# Tuning a nanobody against a Paracoccus acetyltransferase

The target is an acetyltransferase from Paracoccus, possibly just one domain of it, and the binder is a 126-residue nanobody. All structures and binding effects described here come from computation, and none is a laboratory measurement.

Target sequence: MRSPRQWRAWTGPPPAWMADYAFRPVTRDDLPVLVRWLAQPEVAAWWPGPDRQIALIRDDLGHRVMRQMIVVRDGAALAYAQSYPAHHWPAPHFAGLPADAVALDVFSGPDGGGRAAHGCAP

Starting nanobody: DVQLVESGGGLVQAGGSLRVSCAASGRTSSILAMGWFRQAPGKEREFVAAIVWSDGSTYYADSVKGRFTISRDSAKNTVYLQMNSLKPEDTAVYYCAAYGGPRLFPPGSAGVYAYWGQGTQVTVSS

Structure prediction before any mutation:
């Protein structure tokens, strides 16, 4: 099975491609396109059930700890990203990270390759 | 701060049914989803089923879809796995696990579940 090999914790600066993009908050108006992005095979392999996953994203809108953003380049929405303190939701694969580590979940639309990633940045 | 206790495992003949339970205690308000994993001797732990606590959404591994049903009793902080049409290949230790977040939920990844039970043995004889 071909799973997203980018699904790993990492430490260090954000990937270089992220430094070239702008971010804006997710709103309820974004949800229809996000459910289509969640349906892409590589994204759904990690986060299955697009209708169920979009409901979870919707339930997190306005969350105090979670930042939910659309990644934008040249005015085009390319990806969804959510960031949170890594230790806010404990997980075995975050063990040993610094107390202030930030976790990041990303999935992209077709123009961003339909990919999903989970990791950490300072 | 969350404890999970499985029960209901045992020996059953192929084609039979069995129900296992997992009771959660402690800081149960932090639980967003609960899942079942299983591990046969010499094999890696594999995903079986999961349920999202807030809306009851369910996920199943392809190998159990149509035969196993996960359900919850939120008043008792308990999740159940009803296993029907059991096969010898279902023989394993079944582990309950709890997921605390974030809300975008990857049910099949054992590494994201913060809390685990000690497991209950299910043995399916031919």

Residues are numbered sequentially along each chain, not by an antibody scheme. Mutations always refer to the nanobody, and each variant is built on and compared with the current lead, the best design up to that point.

The starting design holds the target with two loops. In CDR2, Ser57, Thr58 and Tyr59 gather around the target's Arg52. CDR3 covers more ground: its Pro102 lies against target Met66, Tyr84 and Trp89, its Arg103 pairs with target Asp60, and its Leu104 sits among target Trp47, Gln53, Ile57, Gln82 and Phe107. Further along the loop, Pro106, Pro107 and Ser109 cover the target stretch from Trp46 to Pro48.

## CDR2 and the helix carrying Arg52

The first variant is S54K, at a CDR2 serine that only grazes target Asp59. It is a poorer predicted binder and is set aside. A lysine might seem a natural partner for an aspartate, but the variant has no dependable placement on the target, so no salt bridge can be claimed. A nearby opposite charge is not enough to justify a mutation.

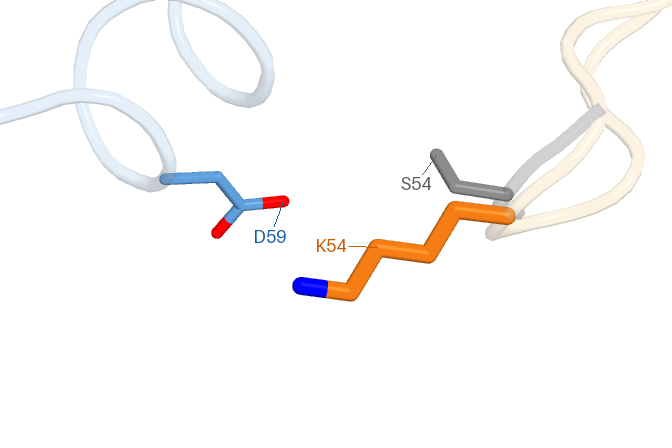
Close-up of S54K near target Asp59, with the old side chain gray, the new one orange and target residues blue. Only one of the repeated predictions is pictured each time, with dashes for its possible hydrogen bonds; the text goes by what most predictions agree on, which may be fewer bonds.

T58S/Y59W changes two neighbors in CDR2. Thr58 makes a backbone hydrogen bond to target Arg52, while Tyr59 rests against target Pro48 and Arg52. The variant is predicted to bind better and becomes the current lead.

Ser58 keeps the backbone bond. Trp59 keeps both of the tyrosine's partners and adds a hydrogen bond to the backbone of Pro48. An indole offers a broad face to proline and arginine as well as an NH donor, which plausibly explains the gain, though the serine may contribute too.

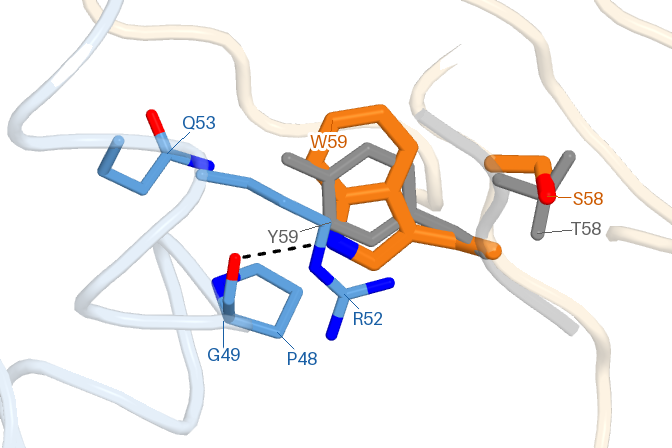
Close-up of T58S/Y59W with target Pro48, Gly49, Arg52 and Gln53.

## The Leu104 pocket and the Pro48 patch

L104K/V112F alters two CDR3 positions. In the current lead, Leu104 is surrounded by target Trp47, Gln53, Ile57, Tyr80, Gln82 and Phe107, and Val112 touches target His93. The pair is predicted to be very damaging, and no reliable complex emerges. Burying a charge in a largely hydrophobic pocket is the likelier cause, but the bulky phenylalanine cannot be cleared of blame.

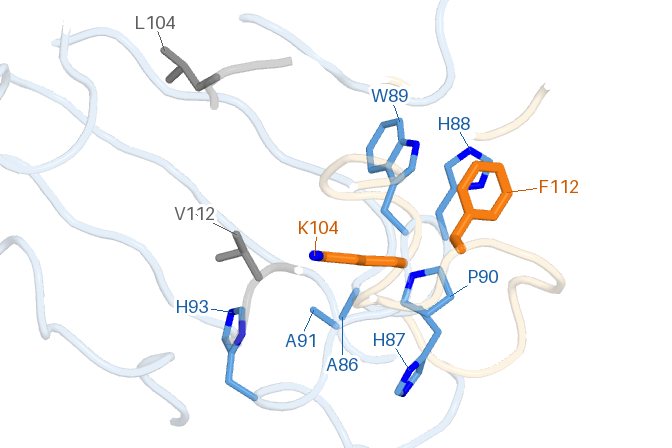
L104K/V112F laid onto the earlier design's pose, with target residues including Trp89, Pro90, Ala91 and His93.

In W59Q/Y113V, the mutated residues are Trp59, with its hold on target Pro48 and Arg52, and CDR3's Tyr113, which only brushes target Pro92. This variant is a far poorer predicted binder, and its position on the target is uncertain. Glutamine can donate a hydrogen bond but has no aromatic face, so lost packing at 59 is a reasonable suspect. Tyr113 could also matter by supporting the loop.

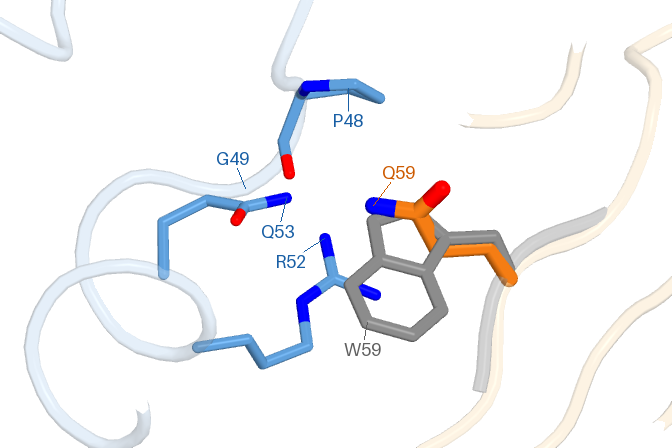
W59Q laid onto the earlier design's pose, with target Pro48, Gly49, Arg52 and Gln53.

W59R/P106K replaces the same tryptophan together with Pro106, which lies against target Trp46 and Trp47. It is predicted to bind far worse, with no well-defined docking. Arginine at 59 would bring a positive charge close to target Arg52, and lysine at 106 would remove a rigid ring from an aromatic surface. Either could account for the loss.

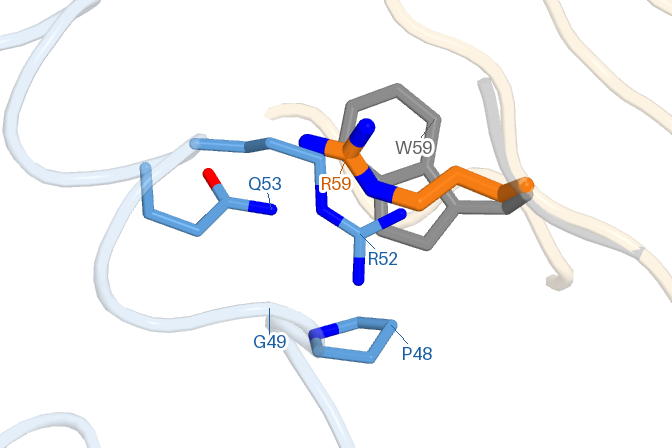
W59R laid onto the earlier design's pose, with target Pro48, Gly49, Arg52 and Gln53.

## CDR3 along Trp89, His93 and Trp46

P102K/S109D places a charge at each of two CDR3 positions. Pro102 sits against target Tyr84 and Trp89, and Ser109 against target Trp46. The combination is predicted to be very harmful, leaving no trustworthy model of the complex. Both sites face aromatic side chains, which may compensate poorly for the water a charged group gives up. Losing the proline may also loosen the loop.

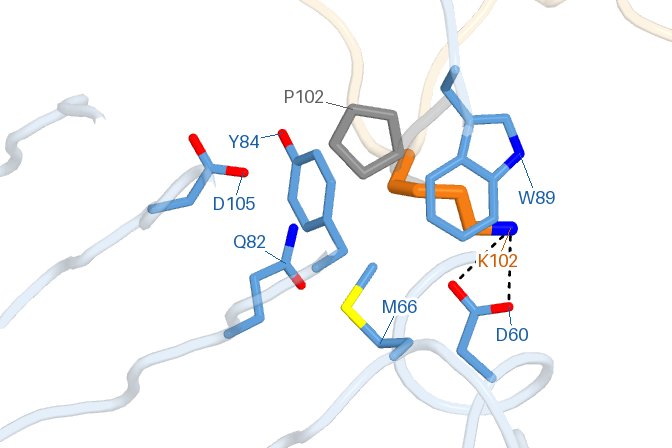
Close-up of P102K with target Asp60, Met66, Gln82, Tyr84, Trp89 and Asp105.

V112T swaps a methyl for a hydroxyl on the valine that touches target His93. The mutation is predicted to be harmless but brings no gain, so the current lead stays. Thr112 still meets His93, while a contact between binder Ala114 and target Pro90 disappears. Threonine has nearly the shape of valine, which suggests that this site does not need a purely hydrophobic residue.

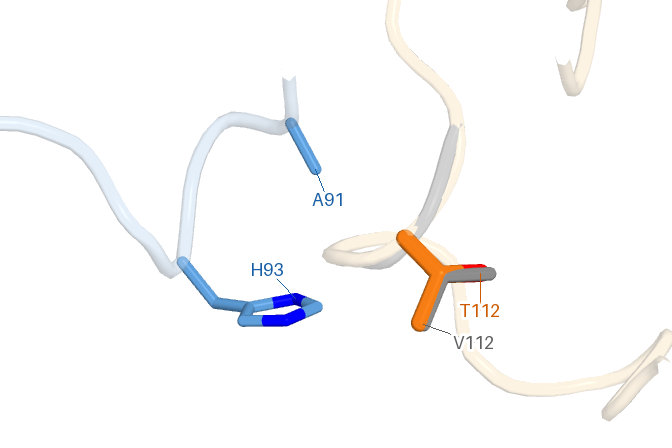
Close-up of V112T with target Ala91 and His93.

G101Q/S109G adds a side chain at Gly101, which lightly touches target Trp89, and removes the one with which Ser109 meets target Trp46. The result is a much poorer predicted binder that finds no settled orientation. Gly101 may have little room around it or adopt a backbone shape that suits glycine. Equally, a glycine at 109 gives up a contact and adds flexibility.

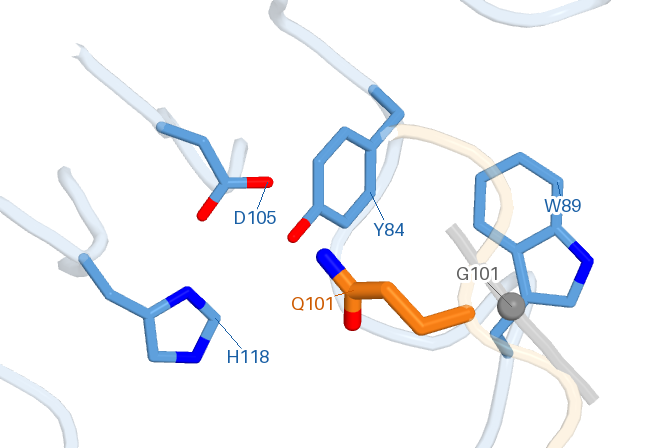
G101Q laid onto the earlier design's pose, with target Tyr84, Trp89, Asp105 and His118.

G101Y/G108D replaces two CDR3 glycines: Gly101 beside target Trp89, and Gly108, which has no lasting contact with the target. This variant is predicted to bind much worse, and its docking cannot be trusted. A tyrosine might crowd the loop at 101, although the aspartate's share is unknown. Position 101 is a recurring suspect, since both mutations there so far accompany large predicted losses.

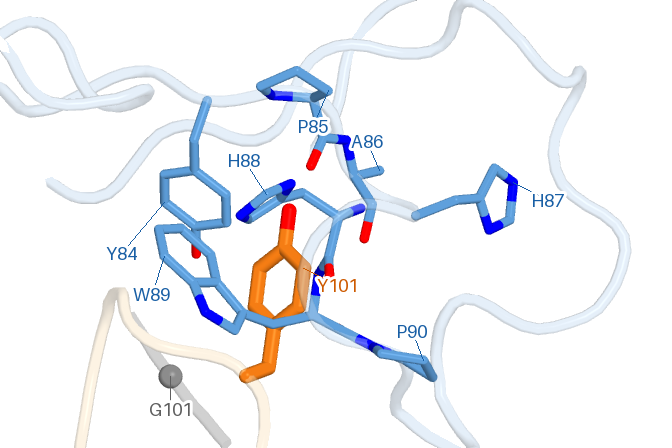
G101Y laid onto the earlier design's pose, with the target stretch from Tyr84 to Pro90.

G108F changes only Gly108, the glycine without a steady partner. It is predicted to be advantageous, and the variant becomes the current lead, retaining Ser58 and Trp59.

Phe108 settles against target Pro48, which binder Trp59 and Pro107 also touch, and binder Val112 gains a contact with target Trp46. Aromatic rings pair well with proline, so extra nonpolar coverage is a likely benefit in this design. The new contact at 112 suggests that a small shift of the loop may also play a part.

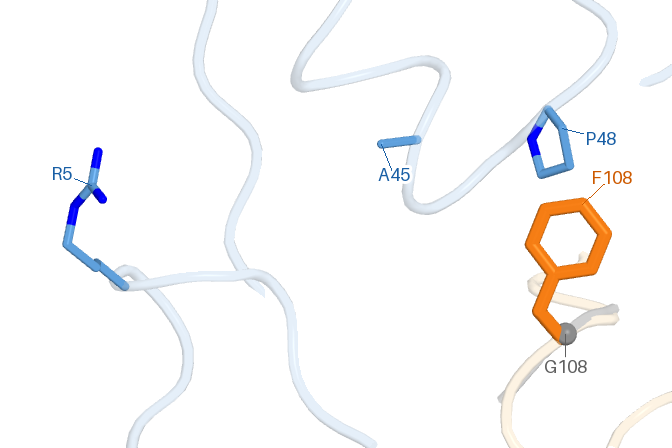
Close-up of G108F with target Arg5, Ala45 and Pro48.

## The contacts with Arg52, Asp60 and His93

S58T/V112I adds a carbon at each of two positions. Ser58 makes the backbone hydrogen bond to target Arg52, and Val112 now leans on target Trp46. The variant is predicted to bind worse and is not kept.

Thr58 preserves the hydrogen bond, and Ile112 touches His93 instead of Trp46. These contacts do not clearly explain the decline. Slightly too much bulk at either position is possible, but the two effects cannot be separated.

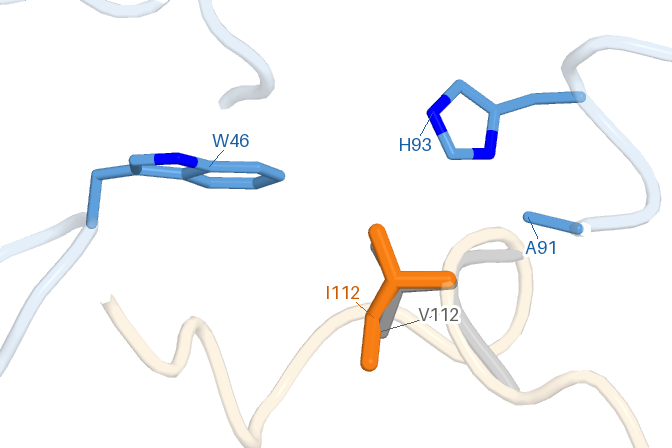
Close-up of V112I with target Trp46, Ala91 and His93.

R103G/V112T removes the side chain of Arg103, which lies along target Leu56 and Asp60 and forms a salt bridge with the latter. It also puts threonine in place of Val112, next to target Trp46. This variant is a better predicted binder and takes over as the current lead.

Gly103 makes a backbone hydrogen bond to Asp60, and Thr112 touches His93. Because V112T alone made no difference in an earlier lead, R103G is the likelier source of the gain, though it is never tested alone. Glycine may let the main chain approach the target helix more comfortably. An exposed salt bridge can be worth little once the cost of immobilizing a long side chain is counted.

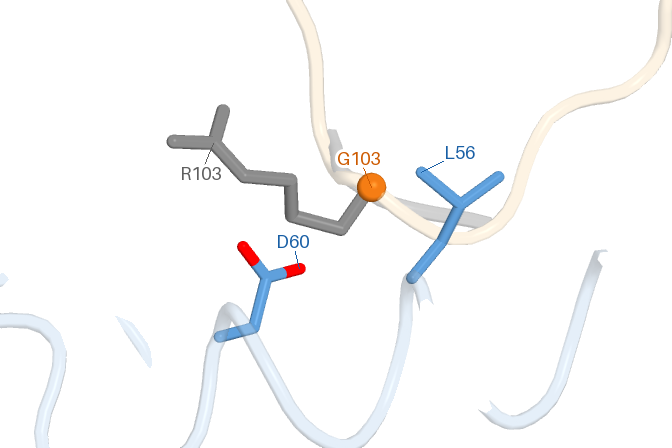
Close-up of R103G with target Leu56 and Asp60.

## The CDR3 backbone and its neighbors

F105G/G111I mutates two residues that bind through the main chain. Phe105 makes a backbone hydrogen bond to target Gln53, and the backbone of Gly111 bonds to that of target His93. Together the mutations are predicted to be highly damaging, and no convincing complex forms.

Backbone bonds can survive a substitution in principle, but they depend on the loop's shape. Removing the phenyl ring may take away internal support, and a branched isoleucine may not fit where glycine sits.

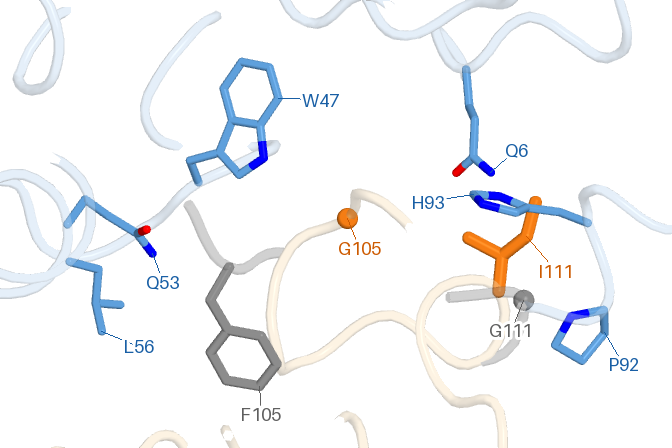
F105G/G111I laid onto the earlier design's pose, with target Gln6, Trp47, Gln53, Leu56, Pro92 and His93.

F108G takes away the ring that rests on target Pro48. The reversal is predicted to be tolerated, with essentially no change, and the current lead keeps Phe108. Gly108 again has no steady partner. The contacts do not explain why adding the ring helps earlier while removing it costs so little here. Its value may depend on the rest of the loop, which now carries Gly103 and Thr112.

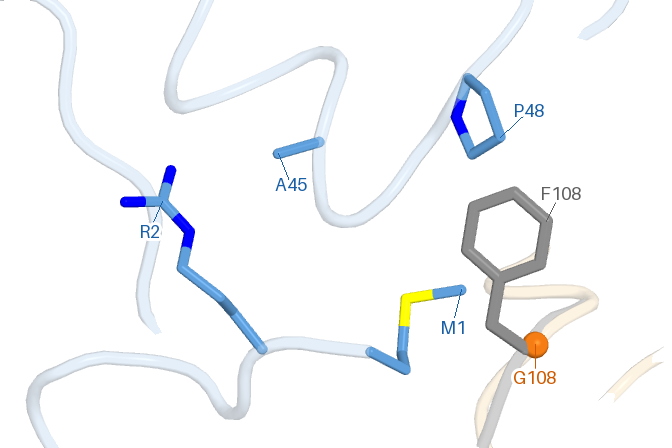
Close-up of F108G with target Met1, Arg2, Ala45 and Pro48.

G101K/F108L replaces Gly101, at the edge of target Trp89, and Phe108, on target Pro48. The variant is predicted to bind far worse.

Its new contacts nevertheless look attractive. Lys101 reaches target Met66, Tyr84 and Trp89 and forms a salt bridge with target Asp105, while Leu108 touches target Met1 instead of Pro48. However, binder Gly100 loses its backbone hydrogen bond to Trp89, and binder Pro102 loses contact with Tyr84.

Since removing Phe108 is tolerated in this lead, the lysine is the stronger suspect. It appears to take over space used by Pro102, so its contacts come at the expense of existing ones.

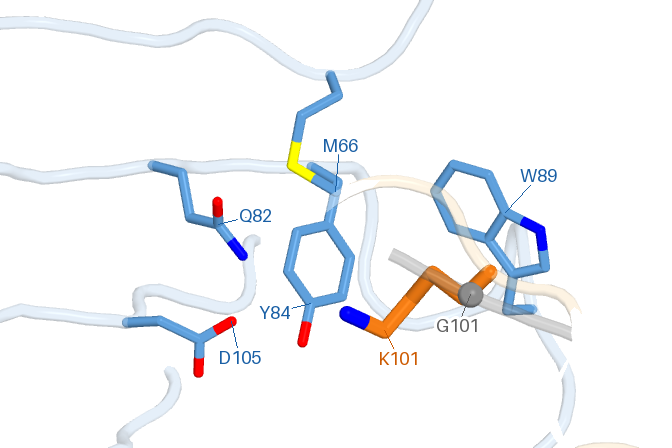
Close-up of G101K with target Met66, Gln82, Tyr84, Trp89 and Asp105.

G103L/F105R changes the residues on either side of Leu104. Gly103 and Phe105 make backbone hydrogen bonds to target Asp60 and Gln53, respectively. The pair is predicted to be severely harmful, and the nanobody has no reliable binding position. Leucine may hinder the close approach to Asp60, while arginine puts a charge beside the hydrophobic pocket. The starting design accommodates a large residue at 103, so size there is unlikely to be the whole explanation.

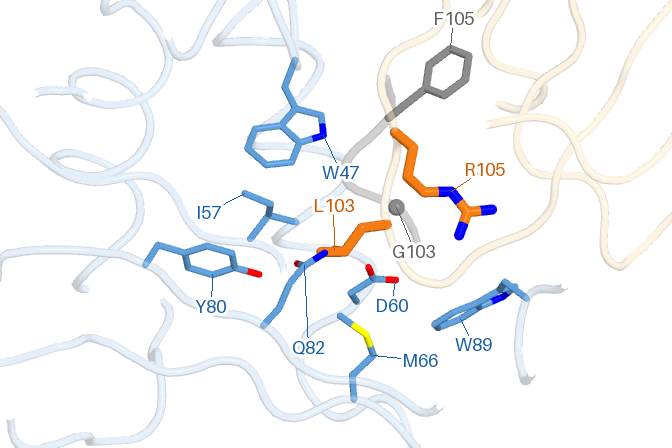
G103L/F105R laid onto the earlier design's pose, with target Trp47, Ile57, Asp60, Met66, Tyr80, Gln82 and Trp89.

## What the target asks of a binder

The best design overall carries T58S/Y59W/R103G/G108F/V112T. It is a far better predicted binder than the starting nanobody, and its interface is modelled with confidence.

Final nanobody: DVQLVESGGGLVQAGGSLRVSCAASGRTSSILAMGWFRQAPGKEREFVAAIVWSDGSSWYADSVKGRFTISRDSAKNTVYLQMNSLKPEDTAVYYCAAYGGPGLFPPFSAGTYAYWGQGTQVTVSS

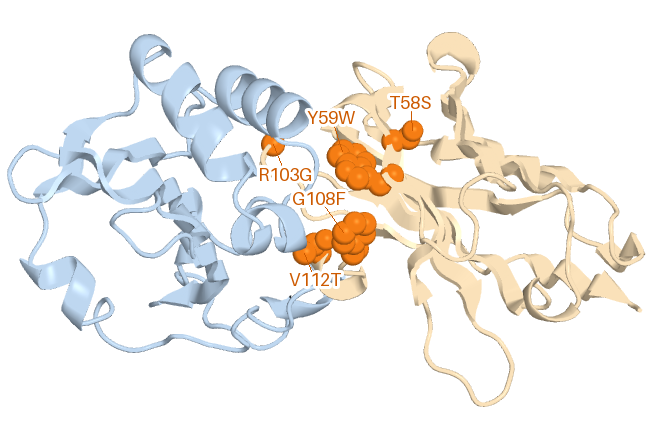
The whole final complex, with the target pale blue, the binder pale orange and the side chains that differ from the start shown as orange spheres.

The predictions favor a compact, largely uncharged CDR3 that fits the target's aromatic surfaces. Its center is a hydrophobic Leu104 in the pocket lined by target Trp47, Ile57 and Phe107. Binder prolines at 102, 106 and 107 cover target Trp89, Trp47 and Pro48, respectively. Backbone hydrogen bonds from binder positions 100, 103, 105 and 111 fasten the loop, with glycine favored at 101, 103 and 111 and phenylalanine retained at 105.

In CDR2, the predictions favor tryptophan at 59, next to a serine at 58, to engage target Pro48 and Arg52. Phenylalanine at binder position 108 is helpful in one setting and dispensable in another, and valine or threonine both suit position 112.

The mutations to avoid are those that put charges against the aromatic patches, add side chains at 101 or remove the rings at 59 and 105, although this evidence comes from paired mutations. A possible salt bridge is a weak reason to choose a residue here, where the predictions favor close packing and an undisturbed backbone.